# A nanobody against a bacterial YdhG-like domain

This site on a bacterial YdhG-like domain-containing protein poses a mixed chemical problem. Tyrosine rings, an isoleucine and a proline offer nonpolar surface, but they lie among lysines and glycine-containing loops. A binder has to cover the nonpolar parts while leaving charges and backbone groups either hydrogen-bonded or in water.

Target sequence: MSLTTVDQYLETCPQERLPILNQVRQTIKEALPDAEECIKYGIPTYYQQQNLVHFSNAKTHLGFYPTPEGIIHFAKQFSPYKTSKGAVQFPFNQEIPYDLIREVSLWRLTEVKKGL

Starting nanobody sequence: DVQLVESGGGLVQPGGSLRLSCAASGRSLDDAPMGWFRQAPGKEREFVVAIIAYDITLDAVSLEGRFTISRDNAKNTVYLQINSLRPEDTAVYYCASAANDDVTNVRNESEYDYWGQGTLVTVSS

The two are predicted to dock like this:
């Protein structure tokens, strides 16, 4: 199956993971109502002028990808989580921080608009 | 003119670890999506792990996180760290690179334009 939509991506995920992944999807869509929802690199992607954020279903965590600038800007809020240059891991055995995901997503759009 | 050369394969014991290297020439790896694939005897080649922009990594969930990709831009080299080796990991491992960042799905072989010759990993039984 060629993955070209987030609906198709979610169809490849375990059924038990869908409530969390759908909530993440909805949280981002509400924060970014004008962003294009698409697939890039094989993962859900939200695009408006640039890639704003991505997420992925990993075995034990939700991958969230707010760019290196986002990782740096939100370093304090991300301190409880494992981070890398452009990624933060939200373990599925803990509550997913939907409000933080929303805040970071909104921040990304604001930053991209400033570069205009 | 783009070449990818894998190295570091060999015979290893079950439970061991191995690091494969993929050295690139003819282009910078800084922004290129890179992937590792493997082909076990008698099987189709399968996706293992990829690294993309901002060093985001995406792995095959079925491999249980035992495979980690990393990039060293100063050496224009990508690595595959394989941990907790099992006999079923015996395969030829291939490094691949996309020509540009316009990649829809890193798991698809057709997204990759340049391939190495492969390096054999044998896990003793």
């Amino acid at each position: 199956m060629s993955l070209t939509t987030v609906d198709q991506y979610l169809e490849t995920c375990p059924q038990e993971r869908l409530p969390i992944l759908n909530q993440v999807r909805q949280t981002i869509k509400e924060a970014l109502p004008d962003a294009e929802e698409c697939i890039k690199y094989g993962i859900p992607t939200y695009y408006q002028q640039q890639n704003l954020v991505h997420f992925s279903n990993a075995k034990t965590h939700l991958g969230f990808y707010p760019t290196p600038e986002g990782i740096i800007h939100f370093a304090k809020q991300f301190s409880p989580y494992k981070t890398s240059k452009g990624a933060v891991q939200f373990p599925f055995n803990q509550e997913i921080p939907y409000d933080l995901i929303r805040e970071v997503s909104l921040w990304r759009l604001t930053e991209v608009k400033k570069g205009l | 003119d783009v070449q990818l050369v894998e190295s570091g394969g060999g015979l290893v014991q079950p439970g061991g670890s191995l690091r494969l290297s993929c050295a690139a020439s003819g282009r910078s790896l800084d922004d290129a999506p890179m992937g590792w694939f493997r082909q076990a005897p008698g099987k189709e080649r399968e996706f293992v792990v990829a690294i993309i922009a901002y060093d985001i990594t995406l792995d095959a969930v079925s491999l249980e996180g035992r495979f980690t990709i990393s990039r060293d831009n100063a050496k224009n080299t990508v690595y595959l760290q394989i941990n907790s080796l099992r006999p079923e990991d015996t395969a030829v491992y291939y490094c691949a690179s996309a020509a540009n960042d316009d990649v829809t799905n890193v798991r698809n072989e057709s997204e990759y334009d340049y391939w190495g010759q492969g390096t054999l990993v044998t896990v003793s039984s």

All structures and binding outcomes here came from computation, and none was measured. Residues are numbered sequentially along each chain, not by an antibody scheme. Each design was one edit to the current lead, the best design up to that point.

## CDR2 and CDR3 around target Tyr41

Leu58→Phe, in the nanobody's CDR2, was predicted to diminish binding sharply. The leucine had rested against target Tyr41 and Ile43, whereas the phenylalanine design could not be placed on the target with confidence. Both side chains are hydrophobic, so the size and rigidity of the ring were the likelier problem.

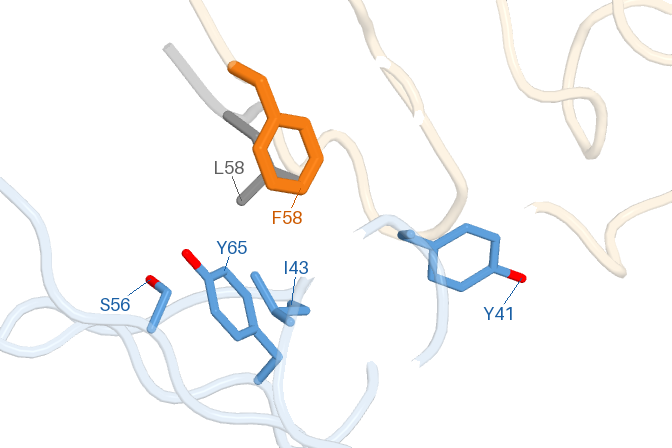
Leu58→Phe, with the old side chain in gray, the new one in orange and target Tyr41, Ile43, Ser56 and Tyr65 in blue. Throughout, dashed lines are the polar contacts of just the one model drawn; only those that persist from model to model count as bonds in the text.

Ile52→Lys, also in CDR2, ranked far lower than the starting nanobody. Ile52 had lain against target Tyr41, and with lysine no reliable complex emerged. A flexible, charged side chain was probably a poor substitute for compact hydrocarbon beside that ring.

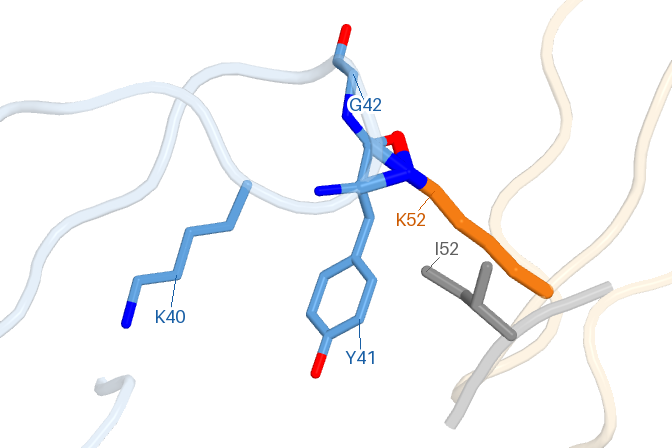
Ile52→Lys with target Lys40, Tyr41 and Gly42.

In CDR3, Asp101→Gln gave a much poorer predicted binder. The aspartate had made a backbone hydrogen bond to target Lys40, and had both touched and hydrogen-bonded to target Tyr41. The edited design had no dependable binding geometry. Glutamine can still form hydrogen bonds, so its extra length or missing charge may have been responsible.

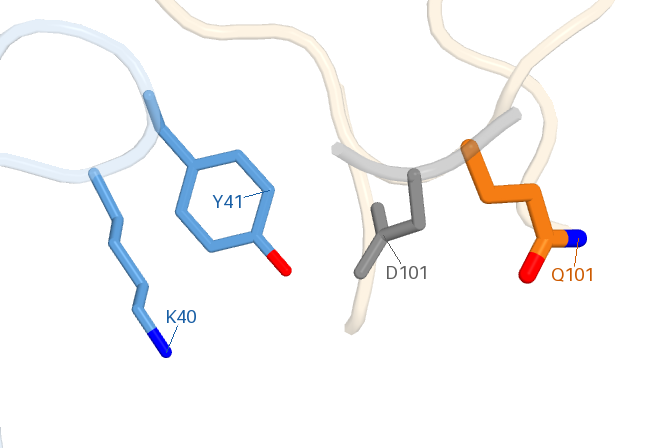
Asp101→Gln beside target Lys40 and Tyr41.

The predicted effect of Val103→Leu, further along CDR3, was negative. Val103 had hydrogen-bonded to target Tyr41 backbone to backbone, and the leucine design's placement was uncertain. Since leucine offers the same backbone groups, the cost may have been indirect, through the shape of the loop. The starting nanobody remained the current lead.

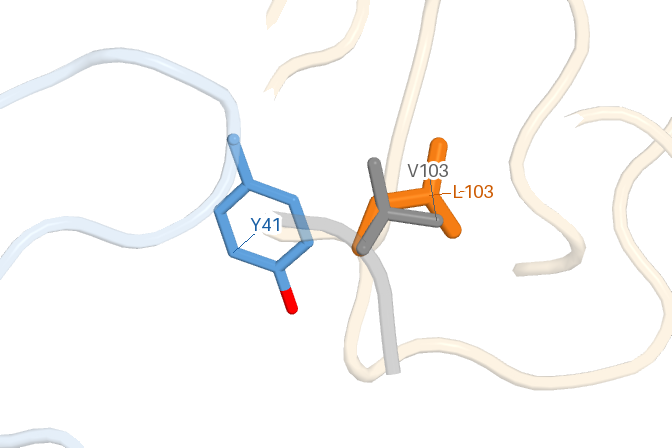
Val103→Leu beside target Tyr41.

## Polar positions in CDR3

Asn108→Val was predicted to boost binding, and this design became the current lead. Neither residue made a lasting contact with the target, so the contacts do not explain the gain. Valine restricts the backbone more than asparagine and might have steadied CDR3, but that is conjecture.

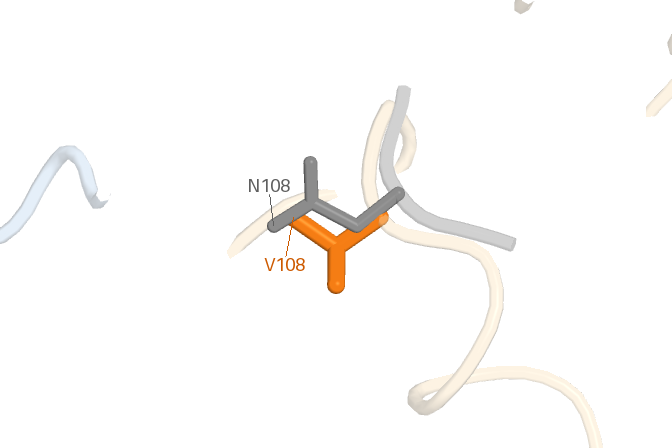
Asn108→Val, with no target residue near enough to be drawn.

With Asp101→Tyr, the modelled interaction got much weaker. In the current lead, Asp101 formed a salt bridge with target Lys40 in addition to its earlier contacts. The tyrosine design found no convincing position. As with glutamine, a larger neutral residue had replaced a short acid, suggesting that the carboxylate suited its place between a lysine and a tyrosine.

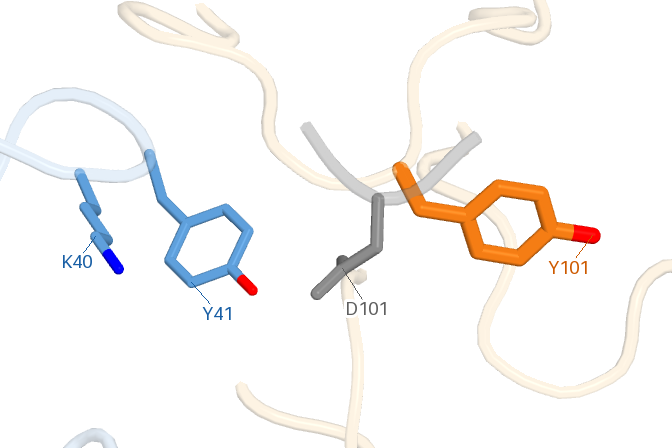
Asp101→Tyr with target Lys40 and Tyr41.

## Aliphatic positions in both loops

Ile56→Leu, in CDR2, ranked far below the current lead. The isoleucine had sat against target Tyr65 and Gly86, while the leucine design yielded no trustworthy complex. These isomers differ in where the side chain branches, which points to a requirement for shape beyond simple hydrophobicity.

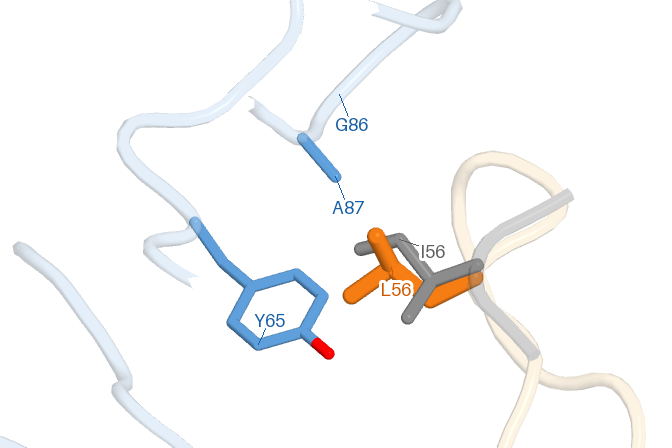
Ile56→Leu near target Tyr65, Gly86 and Ala87.

Ala53→Lys, in the same loop, made a much better predicted binder and was carried forward with Val108 as the current lead. Alanine had no persistent target contact, and lysine only grazed target Tyr41. Meanwhile, binder Leu58 lost its contact with that tyrosine. No salt bridge appeared for the new lysine, and these small changes leave the large gain unexplained.

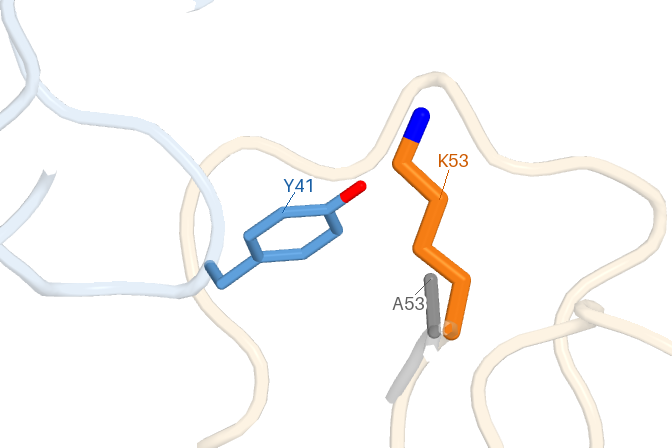
Ala53→Lys near target Tyr41.

Val106→Leu, in CDR3, had a strongly negative predicted effect. Leucine leaned on target Tyr41 as valine had, while binder Leu58 regained that tyrosine and binder Thr104 reached target Ile39. The added contacts do not account for the drop, although the longer side chain may have shifted the fit around the ring.

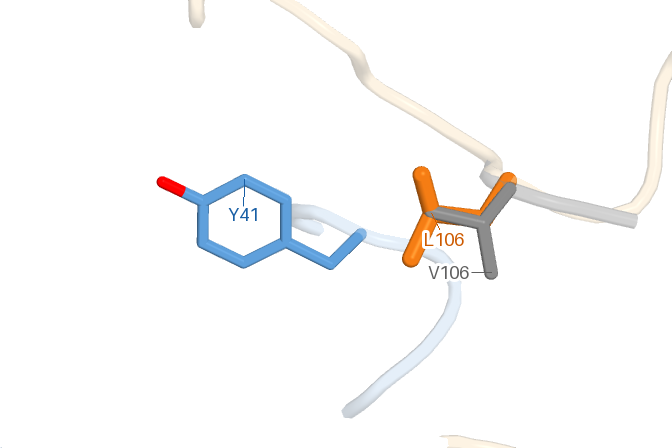
Val106→Leu beside target Tyr41.

## The CDR2 face

Tyr54→Leu was predicted to diminish binding greatly. The binder's tyrosine had covered target Thr67 and Pro68, where a loop meets a helix, and without it the nanobody could not be positioned reliably. Aromatic rings often stack well on proline, and leucine presumably could not reproduce that flat surface.

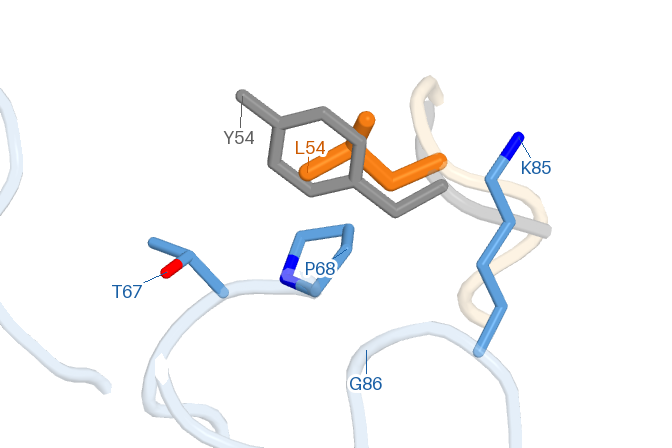
Tyr54→Leu with target Thr67, Pro68, Lys85 and Gly86.

Tyr54→Trp ranked lower than the current lead, though less severely than the leucine design. Tryptophan kept target Thr67 and Pro68 and extended to target Lys85 and Gly86. Binder Lys53 and Leu58 also settled against target Tyr41, and binder Thr104 against target Ile39. An aromatic ring seemed to preserve part of the fit, but the bigger ring's wider reach brought no net benefit.

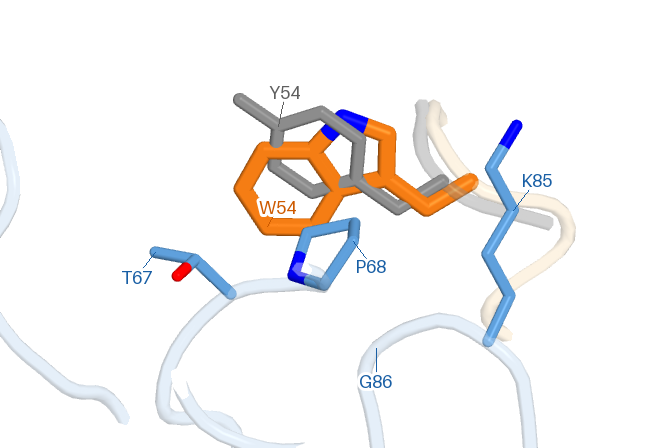
Tyr54→Trp with target Thr67, Pro68, Lys85 and Gly86.

Thr57→Ser left predicted binding essentially unchanged, and the edit was not kept. Threonine had only brushed target Tyr65, and serine made no consistent contact. The deleted methyl group apparently contributed little at this edge of the interface.

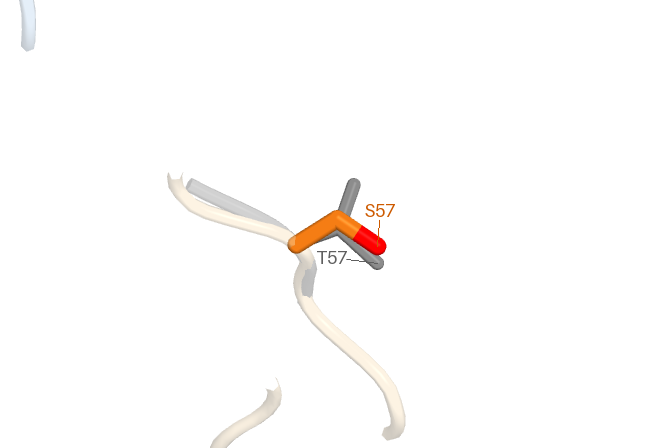
Thr57→Ser, with no target residue within drawing range.

Ile56→Leu, now made on the lead containing Lys53, gave a far poorer predicted binder. This time leucine could be placed, and it met the same target residues as isoleucine, Tyr65 and Gly86. Binder Leu58 also picked up target Tyr41, and binder Thr104 target Ile39. Those contacts offer no clear cause, but a large loss in both backgrounds supported a preference for isoleucine's shape.

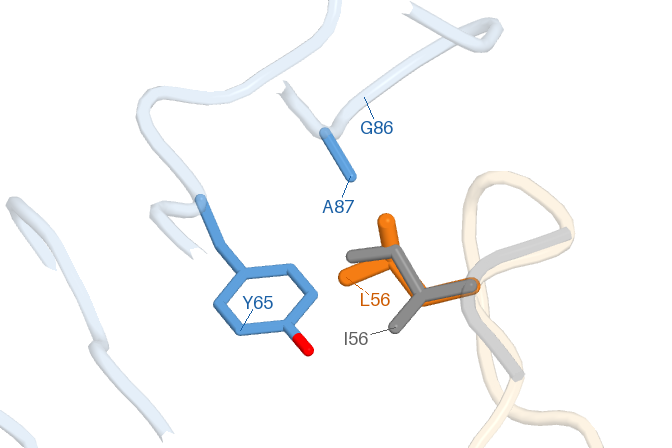
Ile56→Leu with target Tyr65, Gly86 and Ala87.

The modelled interaction got weaker with Leu58→Met. In the current lead, leucine touched only target Ile43, whereas methionine reached target Tyr41 as well. Binder Thr104 gained target Ile39, but binder Ile56 lost target Gly86 and the framework's Val61 lost target Lys59. The flexible chain was perhaps easier to accommodate than phenylalanine, while still disturbing nearby contacts.

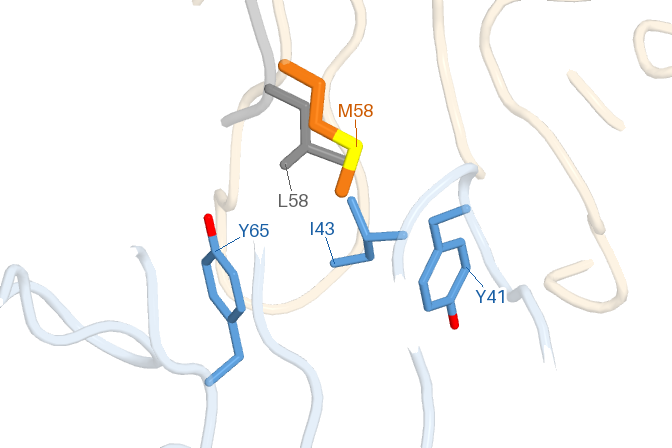
Leu58→Met among target Tyr41, Ile43 and Tyr65.

## Side chains against target Tyr41

Val106→Ser, in CDR3, ranked much lower. Valine's nonpolar contact with target Tyr41 gave way to a hydrogen bond to that residue's backbone, and binder Leu58 and Val103 came to rest against the tyrosine. However, binder Asp101 lost its salt bridge to target Lys40 and its hydrogen bond to target Tyr41, and binder Ile56 lost target Gly86. Together with the leucine result, this suggested that position 106 needed both valine's size and its nonpolar character.

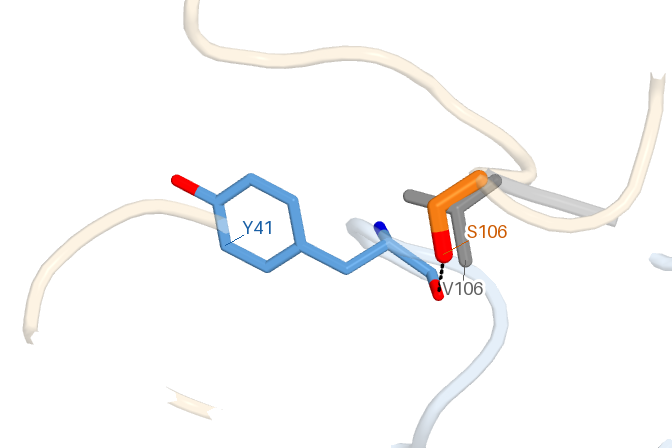
Val106→Ser beside target Tyr41.

For Ile52→Thr, in CDR2, the predicted effect was large and negative. Threonine still touched target Tyr41, binder Ile56 traded target Gly86 for that tyrosine, and binder Thr104 gained target Ile39. The salt bridge from binder Asp101 to target Lys40 disappeared, as did binder Val61's contact with target Lys59. Threonine branches like isoleucine but is smaller and polar, so this result, like the lysine one, implied a need for hydrophobic bulk.

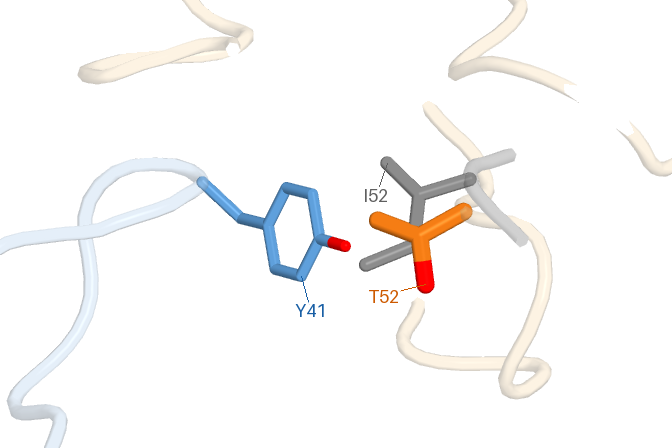
Ile52→Thr beside target Tyr41.

## CDR2 at target Ile43, Thr67 and Pro68

Leu58→Tyr produced a much poorer predicted binder. Leucine had been seated against target Ile43, and the tyrosine design had no well-defined binding mode. Both rings tried here fared worse than methionine, consistent with a space better suited to an aliphatic chain.

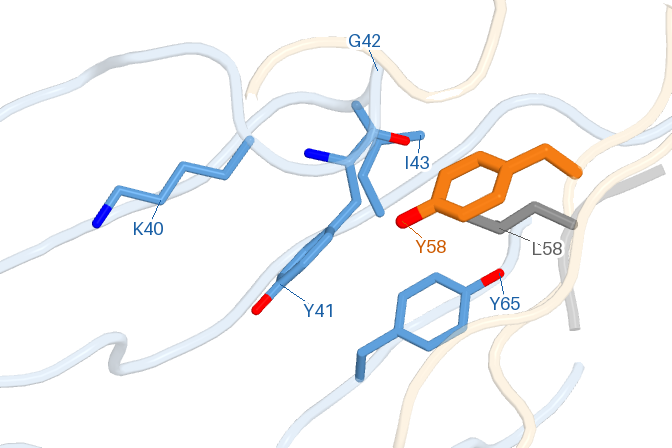
Leu58→Tyr with target Lys40, Tyr41, Gly42, Ile43 and Tyr65.

Tyr54→Arg made the modelled interaction far weaker. Tyrosine had lain over target Thr67 and Pro68, but the arginine complex was too uncertain for contacts to be assigned. A long, charged chain probably could not replace the aromatic face, and nearby target Lys85 may have added repulsion.

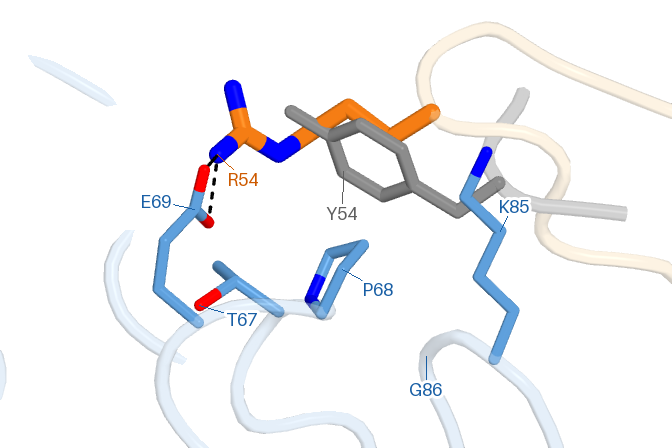
Tyr54→Arg with target Thr67, Pro68, Glu69, Lys85 and Gly86.

## The whole interface

The best design overall was Ala53→Lys + Asn108→Val. It ranked far higher than the starting nanobody, and its interface was predicted with confidence.

Final nanobody sequence: DVQLVESGGGLVQPGGSLRLSCAASGRSLDDAPMGWFRQAPGKEREFVVAIIKYDITLDAVSLEGRFTISRDNAKNTVYLQINSLRPEDTAVYYCASAANDDVTNVRVESEYDYWGQGTLVTVSS

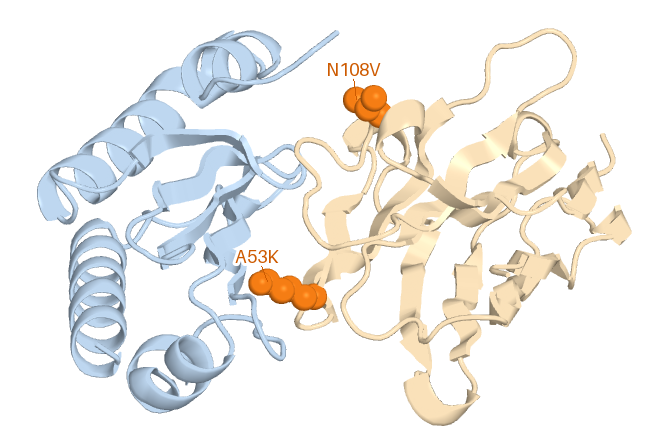
The final complex, with the target in pale blue, the nanobody in pale orange and its Lys53 and Val108 side chains as orange spheres.

The predictions favored a binder built around target Tyr41, with the branched hydrophobic side chains of binder Ile52 and Val106 against it. A short acid, binder Asp101, hydrogen-bonded to that tyrosine and paired with target Lys40. The CDR3 backbone at Val103 and Thr104 bonded to the target's Tyr41–Gly42 backbone, and binder Asn105 lay against the glycine.

Along CDR2, the predictions favored an aromatic ring at 54, preferably tyrosine, over target Thr67 and Pro68, isoleucine at 56 against target Tyr65 and Gly86, and leucine at 58 against target Ile43. In the framework, Val61 touched target Lys59 and Glu64 formed a salt bridge with it, though neither position was edited.

The changes to avoid, on these predictions, were rings at binder position 58, polar residues at 52 or 106, larger neutral residues at 101 and loss of the ring at 54. Even conservative swaps to leucine at 56, 103 and 106 ranked lower, and extra contacts did not reliably mean a better design. The favored nanobody kept its central contact residues and added lysine at 53 and valine at 108, positions with little or no direct contact with the target.